Substitutions in a nanobody against holo-[acyl-carrier-protein] synthase

The target was a bacterial holo-[acyl-carrier-protein] synthase, the enzyme that attaches a phosphopantetheine arm to acyl carrier protein. The site was a patch of helices and adjoining loops, where hydrophobic side chains lay among charged ones.

Target sequence: MIKGIGVDIVEIDRISQGLEKKVLHDKELEILEKFNGERRKKEFVAGRFSLKESLIKAFGEYIPLKKIAILNNEIGKPYIIEESKEYLFKKFGKKNIHISISHEKHYVVTMVVIEEVE

Starting nanobody sequence: QVQLVETGGGLVQPGGSLRLSCAASGFTFDHFSMGWARQVPGKGLEWVSRINFVGLTDYQDSVKGRFTISRDNAKSTVYLQMNSLKPEDTAVYYCAKENYTGDFLGGLWGQGTQVTVSS

Predicted structure:
Amino acid sequence: MIKGIGVDIVEIDRISQGLEKKVLHDKELEILEKFNGERRKKEFVAGRFSLKESLIKAFGEYIPLKKIAILNNEIGKPYIIEESKEYLFKKFGKKNIHISISHEKHYVVTMVVIEEVE
Amino acid sequence: QVQLVETGGGLVQPGGSLRLSCAASGFTFDHFSMGWARQVPGKGLEWVSRINFVGLTDYQDSVKGRFTISRDNAKSTVYLQMNSLKPEDTAVYYCAKENYTGDFLGGLWGQGTQVTVSS
Repeated sequence: MIKGIGVDIVEIDRISQGLEKKVLHDKELEILEKFNGERRKKEFVAGRFSLKESLIKAFGEYIPLKKIAILNNEIGKPYIIEESKEYLFKKFGKKNIHISISHEKHYVVTMVVIEEVE
Repeated sequence: QVQLVETGGGLVQPGGSLRLSCAASGFTFDHFSMGWARQVPGKGLEWVSRINFVGLTDYQDSVKGRFTISRDNAKSTVYLQMNSLKPEDTAVYYCAKENYTGDFLGGLWGQGTQVTVSS
């Protein structure tokens, strides 16, 4: 049973210098520092901000953005790390959480679907 | 009880500036996105600007480059700096508290403050 859905859209060019320190988990900051070029850094920050906004909308409650780390597996699929899932499950109960992100030249769109665990 | 109180409206000539303030109380201010909407005479309500709880801003196209939203979490206050004002900016301006539903115009609003741009 679907418990919640969140969708978010962010214009990449609106990401300001310094926002990464308010949005990104330490593990995401480590990834950000490996990128060459400000555009790729902006795209990464925009995507993570938008995913975390979608997560808040799906749960309908405030979530500190820096507590959540979203990384990519070996085929590039985004996933929430176990530490962050434990934080969420302690607050909201165990859930199946599905995330998706799509980039376009100017925008990023994200979606989060939350299901009850059967 | 949630309260939003707008101040700083008034009469100004075209090209002038005003700074609106919104004093907020009754909720954990730094957990919520805030913003401004306006009721233009003869038209419906429209959003003007939003500021996320981590400080990311957004603006309606017609005000980009002229208006600046900011927030002071220590004072639980949202500001709207309005520069290069036009007669089309004449409206009642409302401070708004977003809920986590994503519907900015469906949130809680203050009583509004009148801004009139006229020769």

All structures and binding effects described here were computed, and none was measured. Residues are numbered sequentially along each chain, not by an antibody scheme.

In the starting model, CDR2 supplied much of the interface. Its Asn52 lay against target Phe49 and hydrogen-bonded to target Glu53, while its Phe53 rested on target Ile56, Tyr62 and Leu65. Binder Val54 met target Leu19, Lys22, Phe49 and Leu65, and binder Leu56 met target Arg14, Ile15, Leu19 and Phe49. Binder Asp58 formed a salt bridge with target Arg14. From CDR1, His31 leaned on target Tyr62, and from CDR3, Tyr100 covered target Ile56, Gly60, Glu61 and Tyr62.

Each mutant was made from, and compared with, the best design so far, called the reference.

Mutant 1. Ser33→Asp in CDR1 was predicted to be strongly deleterious. The serine had made no stable contact with the target, and the mutant could not be placed reliably, so there were no new contacts to interpret. Repulsion between the added carboxylate and nearby target Glu53 was one possible cause. The starting design remained the reference.

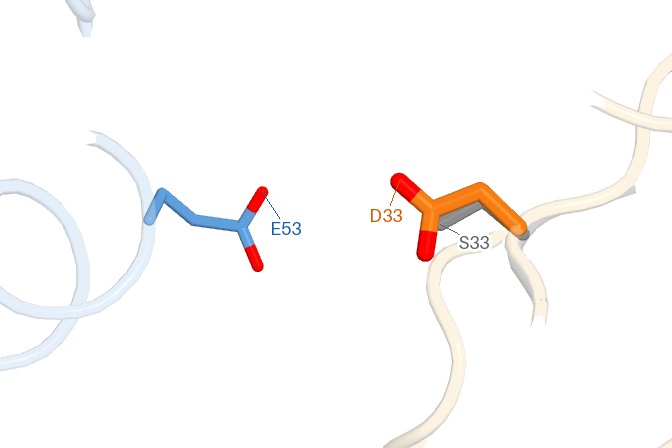
Ser33→Asp near target Glu53, with the mutant laid onto the reference pose and the old side chain in gray, the new one in orange and the target residue in blue. Dashes in these pictures mark polar contacts in a single prediction; the description keeps to bonds found in a majority of the models.

Mutant 2. With Thr57→Ile in CDR2, predicted binding was essentially unchanged. Threonine and isoleucine both only grazed target Arg14, so the more hydrophobic side chain probably had little surface to bury. The substitution was not kept.

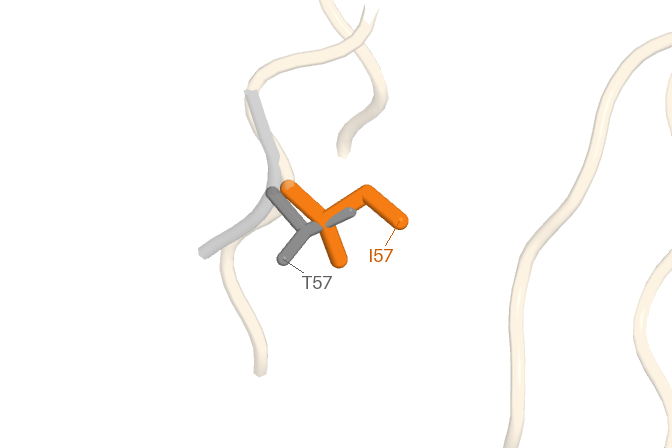
Thr57→Ile, with no target residue close enough to be drawn.

Mutant 3. Phe53→Leu + Tyr59→His, both in CDR2, was predicted to diminish binding and was dropped. Leucine still reached target Tyr62 but no longer Ile56 or Leu65. Its neighbours loosened too: binder Asn52 lost target Phe49 and the hydrogen bond to Glu53, and binder Val54 lost target Leu65. Position 59 had no lasting contact in either form. This pointed toward the missing phenyl ring, although the pair did not separate the two effects.

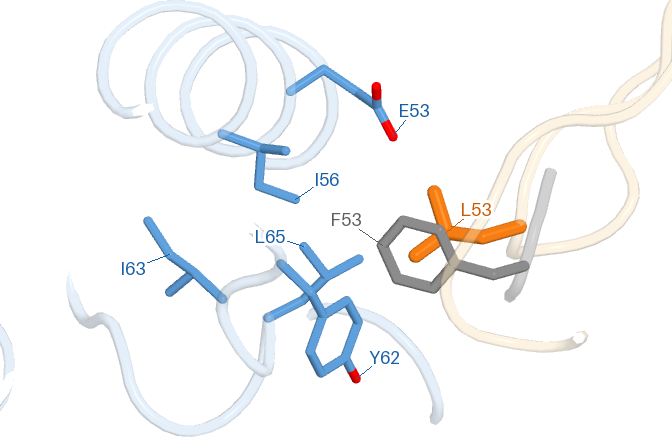
Phe53→Leu with target Glu53, Ile56, Tyr62, Ile63 and Leu65.

Mutant 4. Tyr100→Leu + Gly102→Phe in CDR3 reduced predicted binding. Leucine retained target Ile56, Glu61 and Tyr62 but lost Gly60. Binder Gly102 had brushed target Lys57, whereas the phenylalanine found no steady partner. In CDR2, the Val54 backbone gained a hydrogen bond to target Lys22, but Asn52 let go of target Phe49 and Glu53, and Leu56 of target Ile15. Either substitution may have shifted how the nanobody sat, and neither was kept.

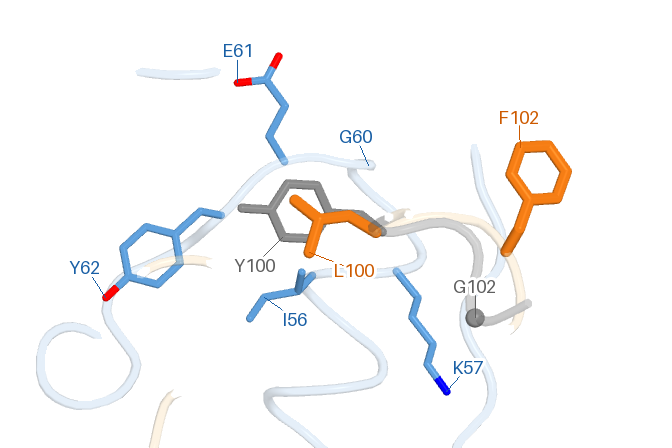
Tyr100→Leu + Gly102→Phe with target Ile56, Lys57, Gly60, Glu61 and Tyr62.

Mutant 5. Asn52→His + Glu98→Arg was predicted to boost binding and became the reference. In CDR2, histidine preserved the contact with target Phe49 and the hydrogen bond to target Glu53, and also pressed against that glutamate. In CDR3, Glu98 had lacked a stable partner, while arginine formed a salt bridge to the same Glu53, though it came close to the positive charge of target Lys57. Fuller pairing of the target's carboxylate plausibly explained the gain, but neither substitution could be credited alone.

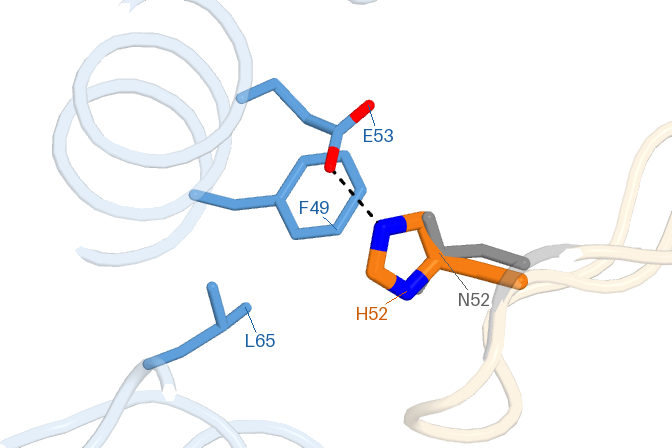
Asn52→His with target Phe49, Glu53 and Leu65.

Mutant 6. Thr101→Lys in CDR3 was predicted to be beneficial. Threonine had only skimmed target Lys57 and Gly60, whereas lysine settled against Gly60. Its longer side chain probably reached the target loop more easily, and its charge may have suited the exposed backbone carbonyls there. This mutant became the reference.

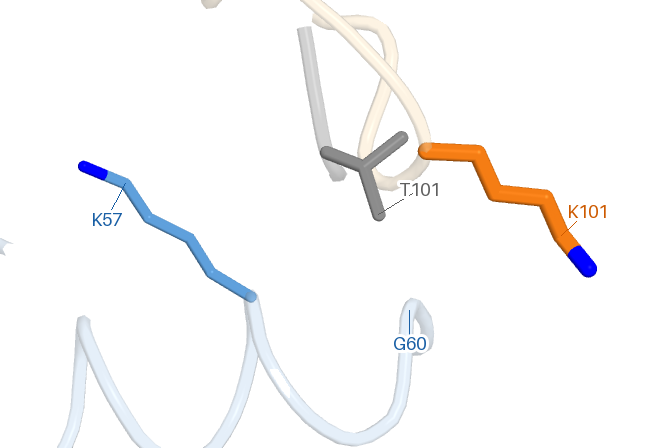
Thr101→Lys beside target Lys57 and Gly60.

Mutant 7. Tyr100→Phe was predicted to be neutral. Phenylalanine covered target Ile56, Gly60, Glu61 and Tyr62 just as tyrosine had, suggesting that the ring did the work at this CDR3 position and the hydroxyl added little. The reference kept its tyrosine.

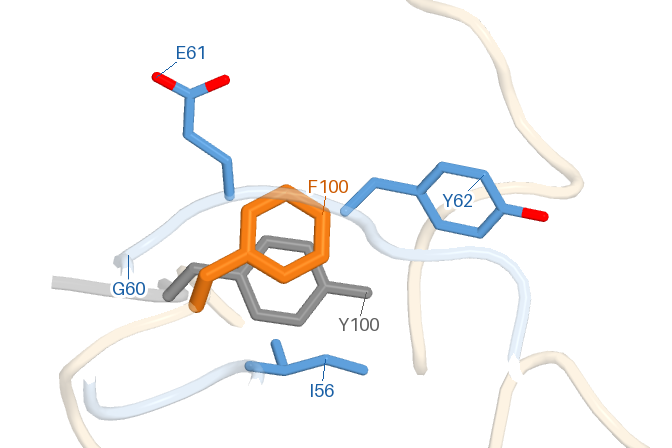
Tyr100→Phe with target Ile56, Gly60, Glu61 and Tyr62.

Mutant 8. His31→Trp + Gly55→Asp left predicted binding about the same. In CDR1, the larger ring rested on target Tyr62 as histidine had and found no further partner. In CDR2, aspartate made a salt bridge with target Lys22 where glycine had made no stable contact. Both effects may have been small, or they may have cancelled. The pair was not carried forward.

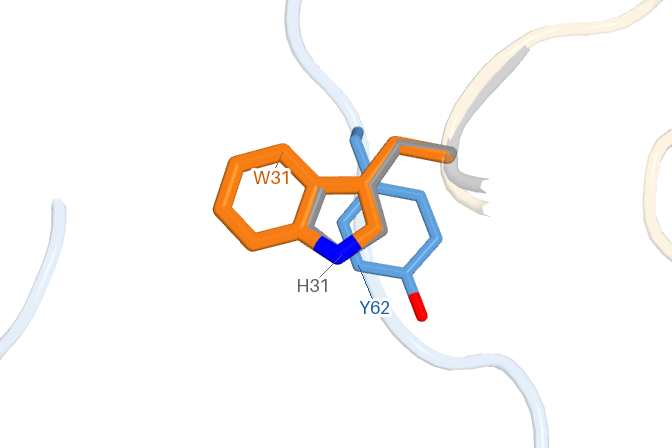
His31→Trp beside target Tyr62.

Mutant 9. For His31→Phe + Asp58→Trp, predicted binding was reduced. Phenylalanine maintained the CDR1 contact with target Tyr62. In CDR2, Asp58 had lain against target Arg14 and paired with its charge, but tryptophan made only glancing contact. Loss of that pairing was the likelier cause, though a cost at binder position 31 could not be excluded. The reference stood.

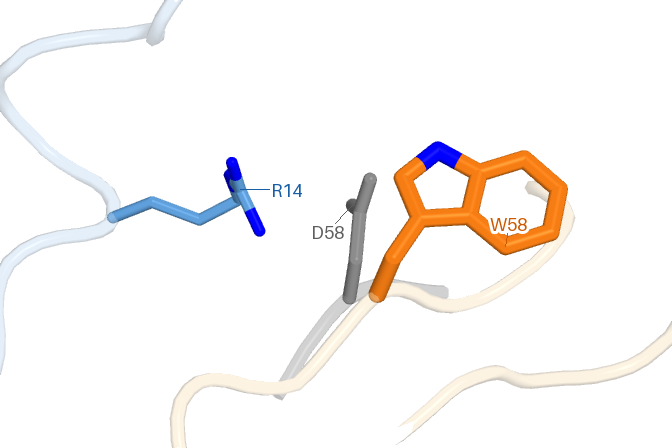
Asp58→Trp beside target Arg14.

Mutant 10. His31→Val + His52→Asn was predicted to diminish binding sharply and was discarded. In the reference, binder His31 had touched target Tyr62, and binder His52 had engaged target Phe49 and Glu53. The mutant gave no trustworthy arrangement on the target, so contacts could not explain the result. Asparagine had been accommodated in the starting design, which left the valine, a poor fit between Asn52 and the later substitutions, or both as possible causes.

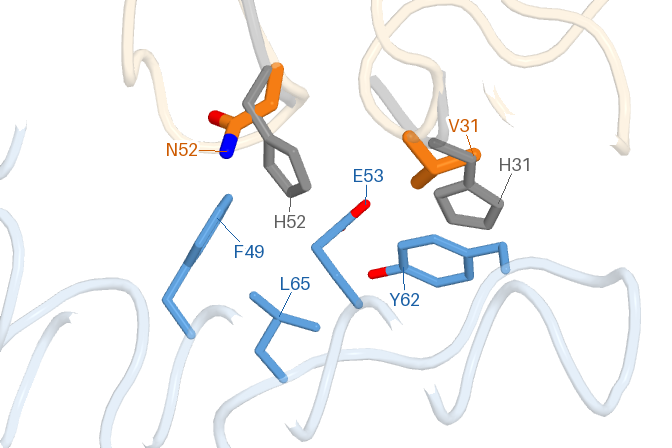
His31→Val + His52→Asn laid onto the reference pose, with target Phe49, Glu53, Tyr62 and Leu65.

Mutant 11. Gly55→Asp + Leu105→Phe improved predicted binding, and both were carried into the new reference. Binder Asp55 again formed a salt bridge with target Lys22, while position 105 in CDR3 had no persistent target contact before or after. Elsewhere, binder Lys101 gained a hydrogen bond to the backbone of target Gly60, and binder Arg98 no longer sat close to target Lys57. Phe105 may have adjusted CDR3 indirectly. Because Gly55→Asp had also been part of a neutral pair in mutant 8, the gain could not be assigned to the salt bridge alone.

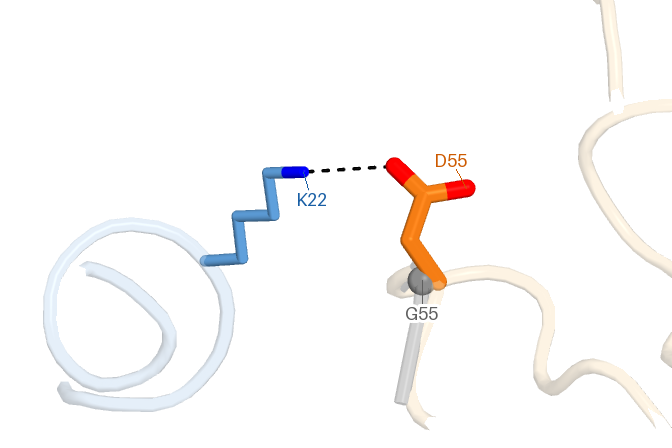
Gly55→Asp beside target Lys22.

Mutant 12. Tyr100→Ile was predicted to be deleterious and was not kept. Isoleucine held on to target Gly60 and Glu61 but lost Ile56 and Tyr62, probably because a short, branched side chain could not span the surface as a flat ring did. Binder Lys101 also lost its hydrogen bond to target Gly60, and binder Arg98 again approached the like charge of target Lys57.

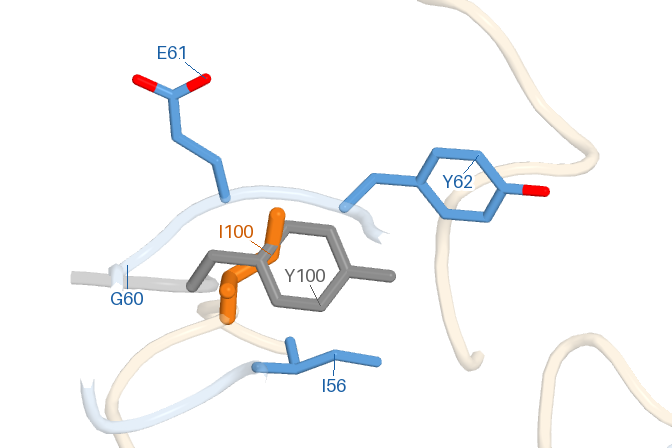
Tyr100→Ile with target Ile56, Gly60, Glu61 and Tyr62.

Mutant 13. With Phe53→Leu alone, predicted binding was greatly reduced. As in mutant 3, leucine touched target Tyr62 but not Ile56 or Leu65, and here the hydrogen bond from binder Lys101 disappeared as well. This isolated the substitution and suggested that hydrophobicity was insufficient at this CDR2 position without the reach and breadth of the ring. Phe53 stayed in the reference.

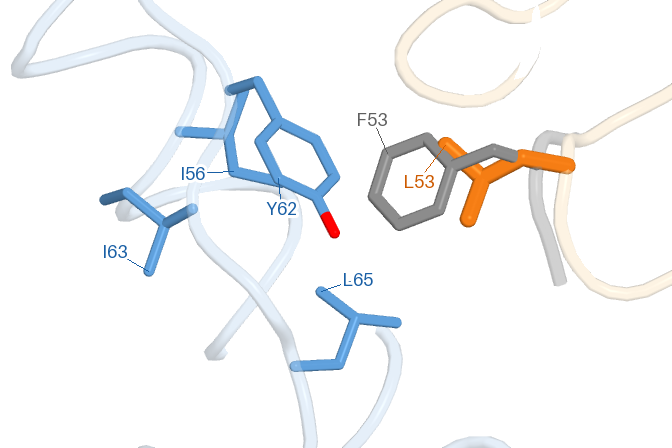
Phe53→Leu with target Ile56, Tyr62, Ile63 and Leu65.

Mutant 14. Tyr100→Trp was predicted to diminish binding. Tryptophan met the same target residues as tyrosine, Ile56, Gly60, Glu61 and Tyr62, so its own contacts did not explain the decline. Binder Lys101 lost its hydrogen bond to target Gly60, perhaps because the bulkier indole nudged CDR3. The reference was retained.

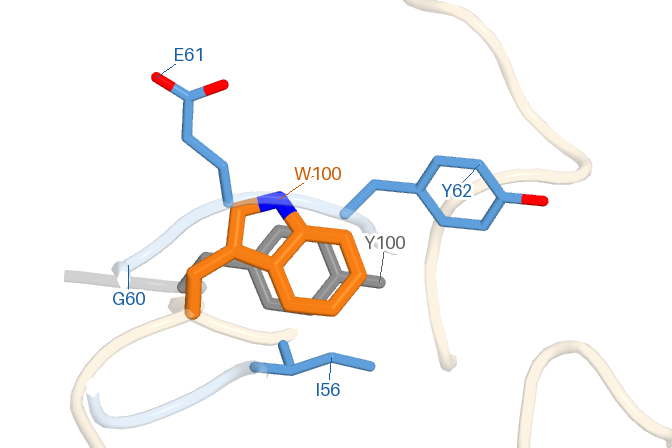
Tyr100→Trp with target Ile56, Gly60, Glu61 and Tyr62.

Mutant 15. His52→Asn + Arg98→Glu, a return to the starting residues at both positions, was predicted to be strongly deleterious. Asparagine kept target Phe49 but neither rested on nor hydrogen-bonded to target Glu53. Binder Glu98 could not replace the arginine's salt bridge, and the hydrogen bond from binder Lys101 was also lost. The result agreed with mutant 5 in suggesting that target Glu53 was a central anchor. The reference kept His52 and Arg98.

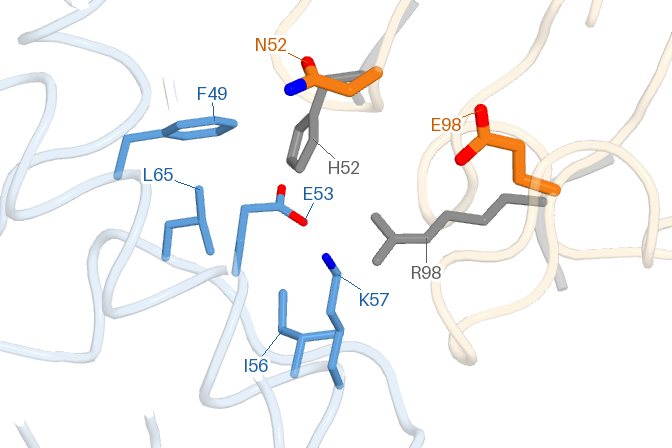
His52→Asn + Arg98→Glu with target Phe49, Glu53, Ile56, Lys57 and Leu65.

Mutant 16. Phe53→Tyr + Tyr100→Arg greatly reduced predicted binding and was dropped. Both new side chains lost target Ile56 while keeping their other partners, and binder Lys101 lost its hydrogen bond. A hydroxyl and a charged guanidinium group were plausibly poor neighbours for that hydrophobic residue, but their separate costs were not resolved.

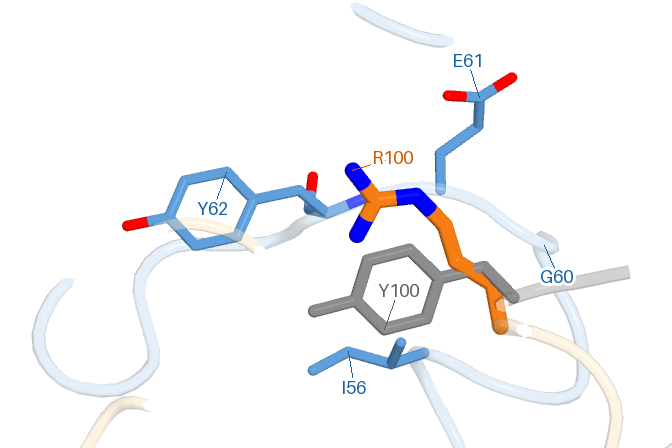
Tyr100→Arg with target Ile56, Gly60, Glu61 and Tyr62.

Mutant 17. Phe32→Tyr + Tyr100→Gly was predicted to be deleterious. Position 32 in CDR1 had no stable target contact with either ring. In CDR3, glycine only brushed target Ile56, Lys57, Gly60 and Glu61 and no longer reached Tyr62, and the hydrogen bond from binder Lys101 was gone. Removal of the ring at position 100 was the more evident explanation. The reference did not change.

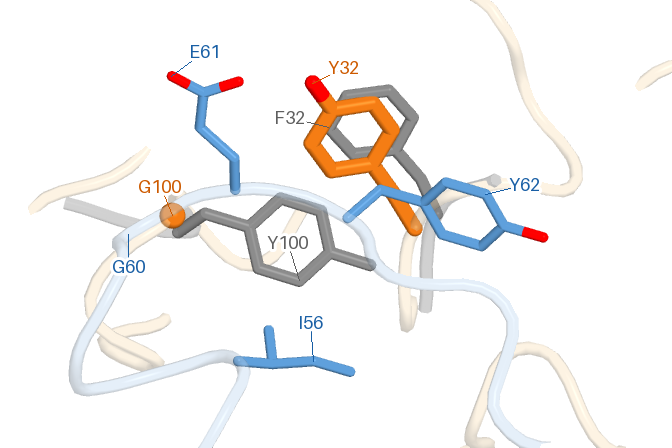
Phe32→Tyr + Tyr100→Gly with target Ile56, Gly60, Glu61 and Tyr62.

Mutant 18. With Tyr100→Gly by itself, predicted binding was reduced, and the substitution was not kept. The tyrosine's broad coverage again gave way to faint contact with target Ile56, Lys57, Gly60 and Glu61. Glycine was thus sufficient for a decline like that of mutant 17. Binder Lys101 again lost its hydrogen bond, a change shared by such varied mutants that it may have reflected a general disturbance of the fit.

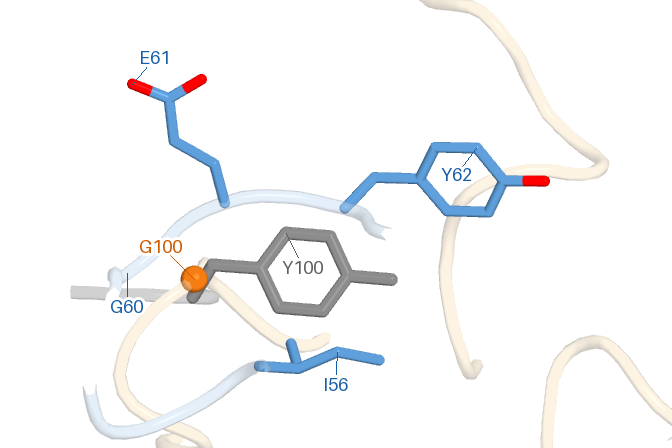
Tyr100→Gly with target Ile56, Gly60, Glu61 and Tyr62.

The best design overall was mutant 11, which carried Asn52→His + Gly55→Asp + Glu98→Arg + Thr101→Lys + Leu105→Phe. Its predicted binding was greatly improved over the start, and its interface was modelled with confidence.

Final nanobody sequence: QVQLVETGGGLVQPGGSLRLSCAASGFTFDHFSMGWARQVPGKGLEWVSRIHFVDLTDYQDSVKGRFTISRDNAKSTVYLQMNSLKPEDTAVYYCAKRNYKGDFFGGLWGQGTQVTVSS

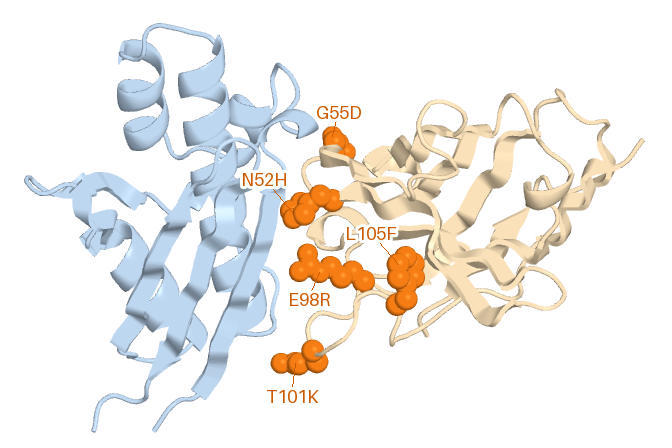
The whole final complex, with the target in pale blue, the binder in pale orange and the side chains that differ from the start as orange spheres.

Against this target, the predictions favored six-membered aromatic rings around target Ile56 and Tyr62: phenylalanine at binder position 53, and tyrosine or phenylalanine at 100. Binder Val54 and Leu56 extended the hydrophobic contact over target Leu19 and Phe49, although neither was varied. At target Glu53, the favored partners were binder His52 and Arg98 together, supplying a hydrogen bond and an opposite charge.

Around this core, the predictions favored lysine at binder position 101, reaching the backbone of target Gly60, and aspartate at 55, facing target Lys22, when accompanied by binder Phe105. They also leaned toward keeping binder Asp58 beside target Arg14. In the final model that contact persisted without its salt bridge, and the backbone of binder Thr57 hydrogen-bonded to the same arginine.

In the binder, the predictions disfavored aspartate at 33, leucine at 53, and isoleucine, glycine or tryptophan at 100, as well as Asn52 together with Glu98. Valine or phenylalanine at 31, tyrosine at 53, tryptophan at 58, and leucine or arginine at 100 appeared only in unfavorable pairs, so the case against each was less certain. Overall, the favored binder kept target Ile56 covered by rings of the right size and met target Glu53 with a hydrogen-bond donor and a positive charge.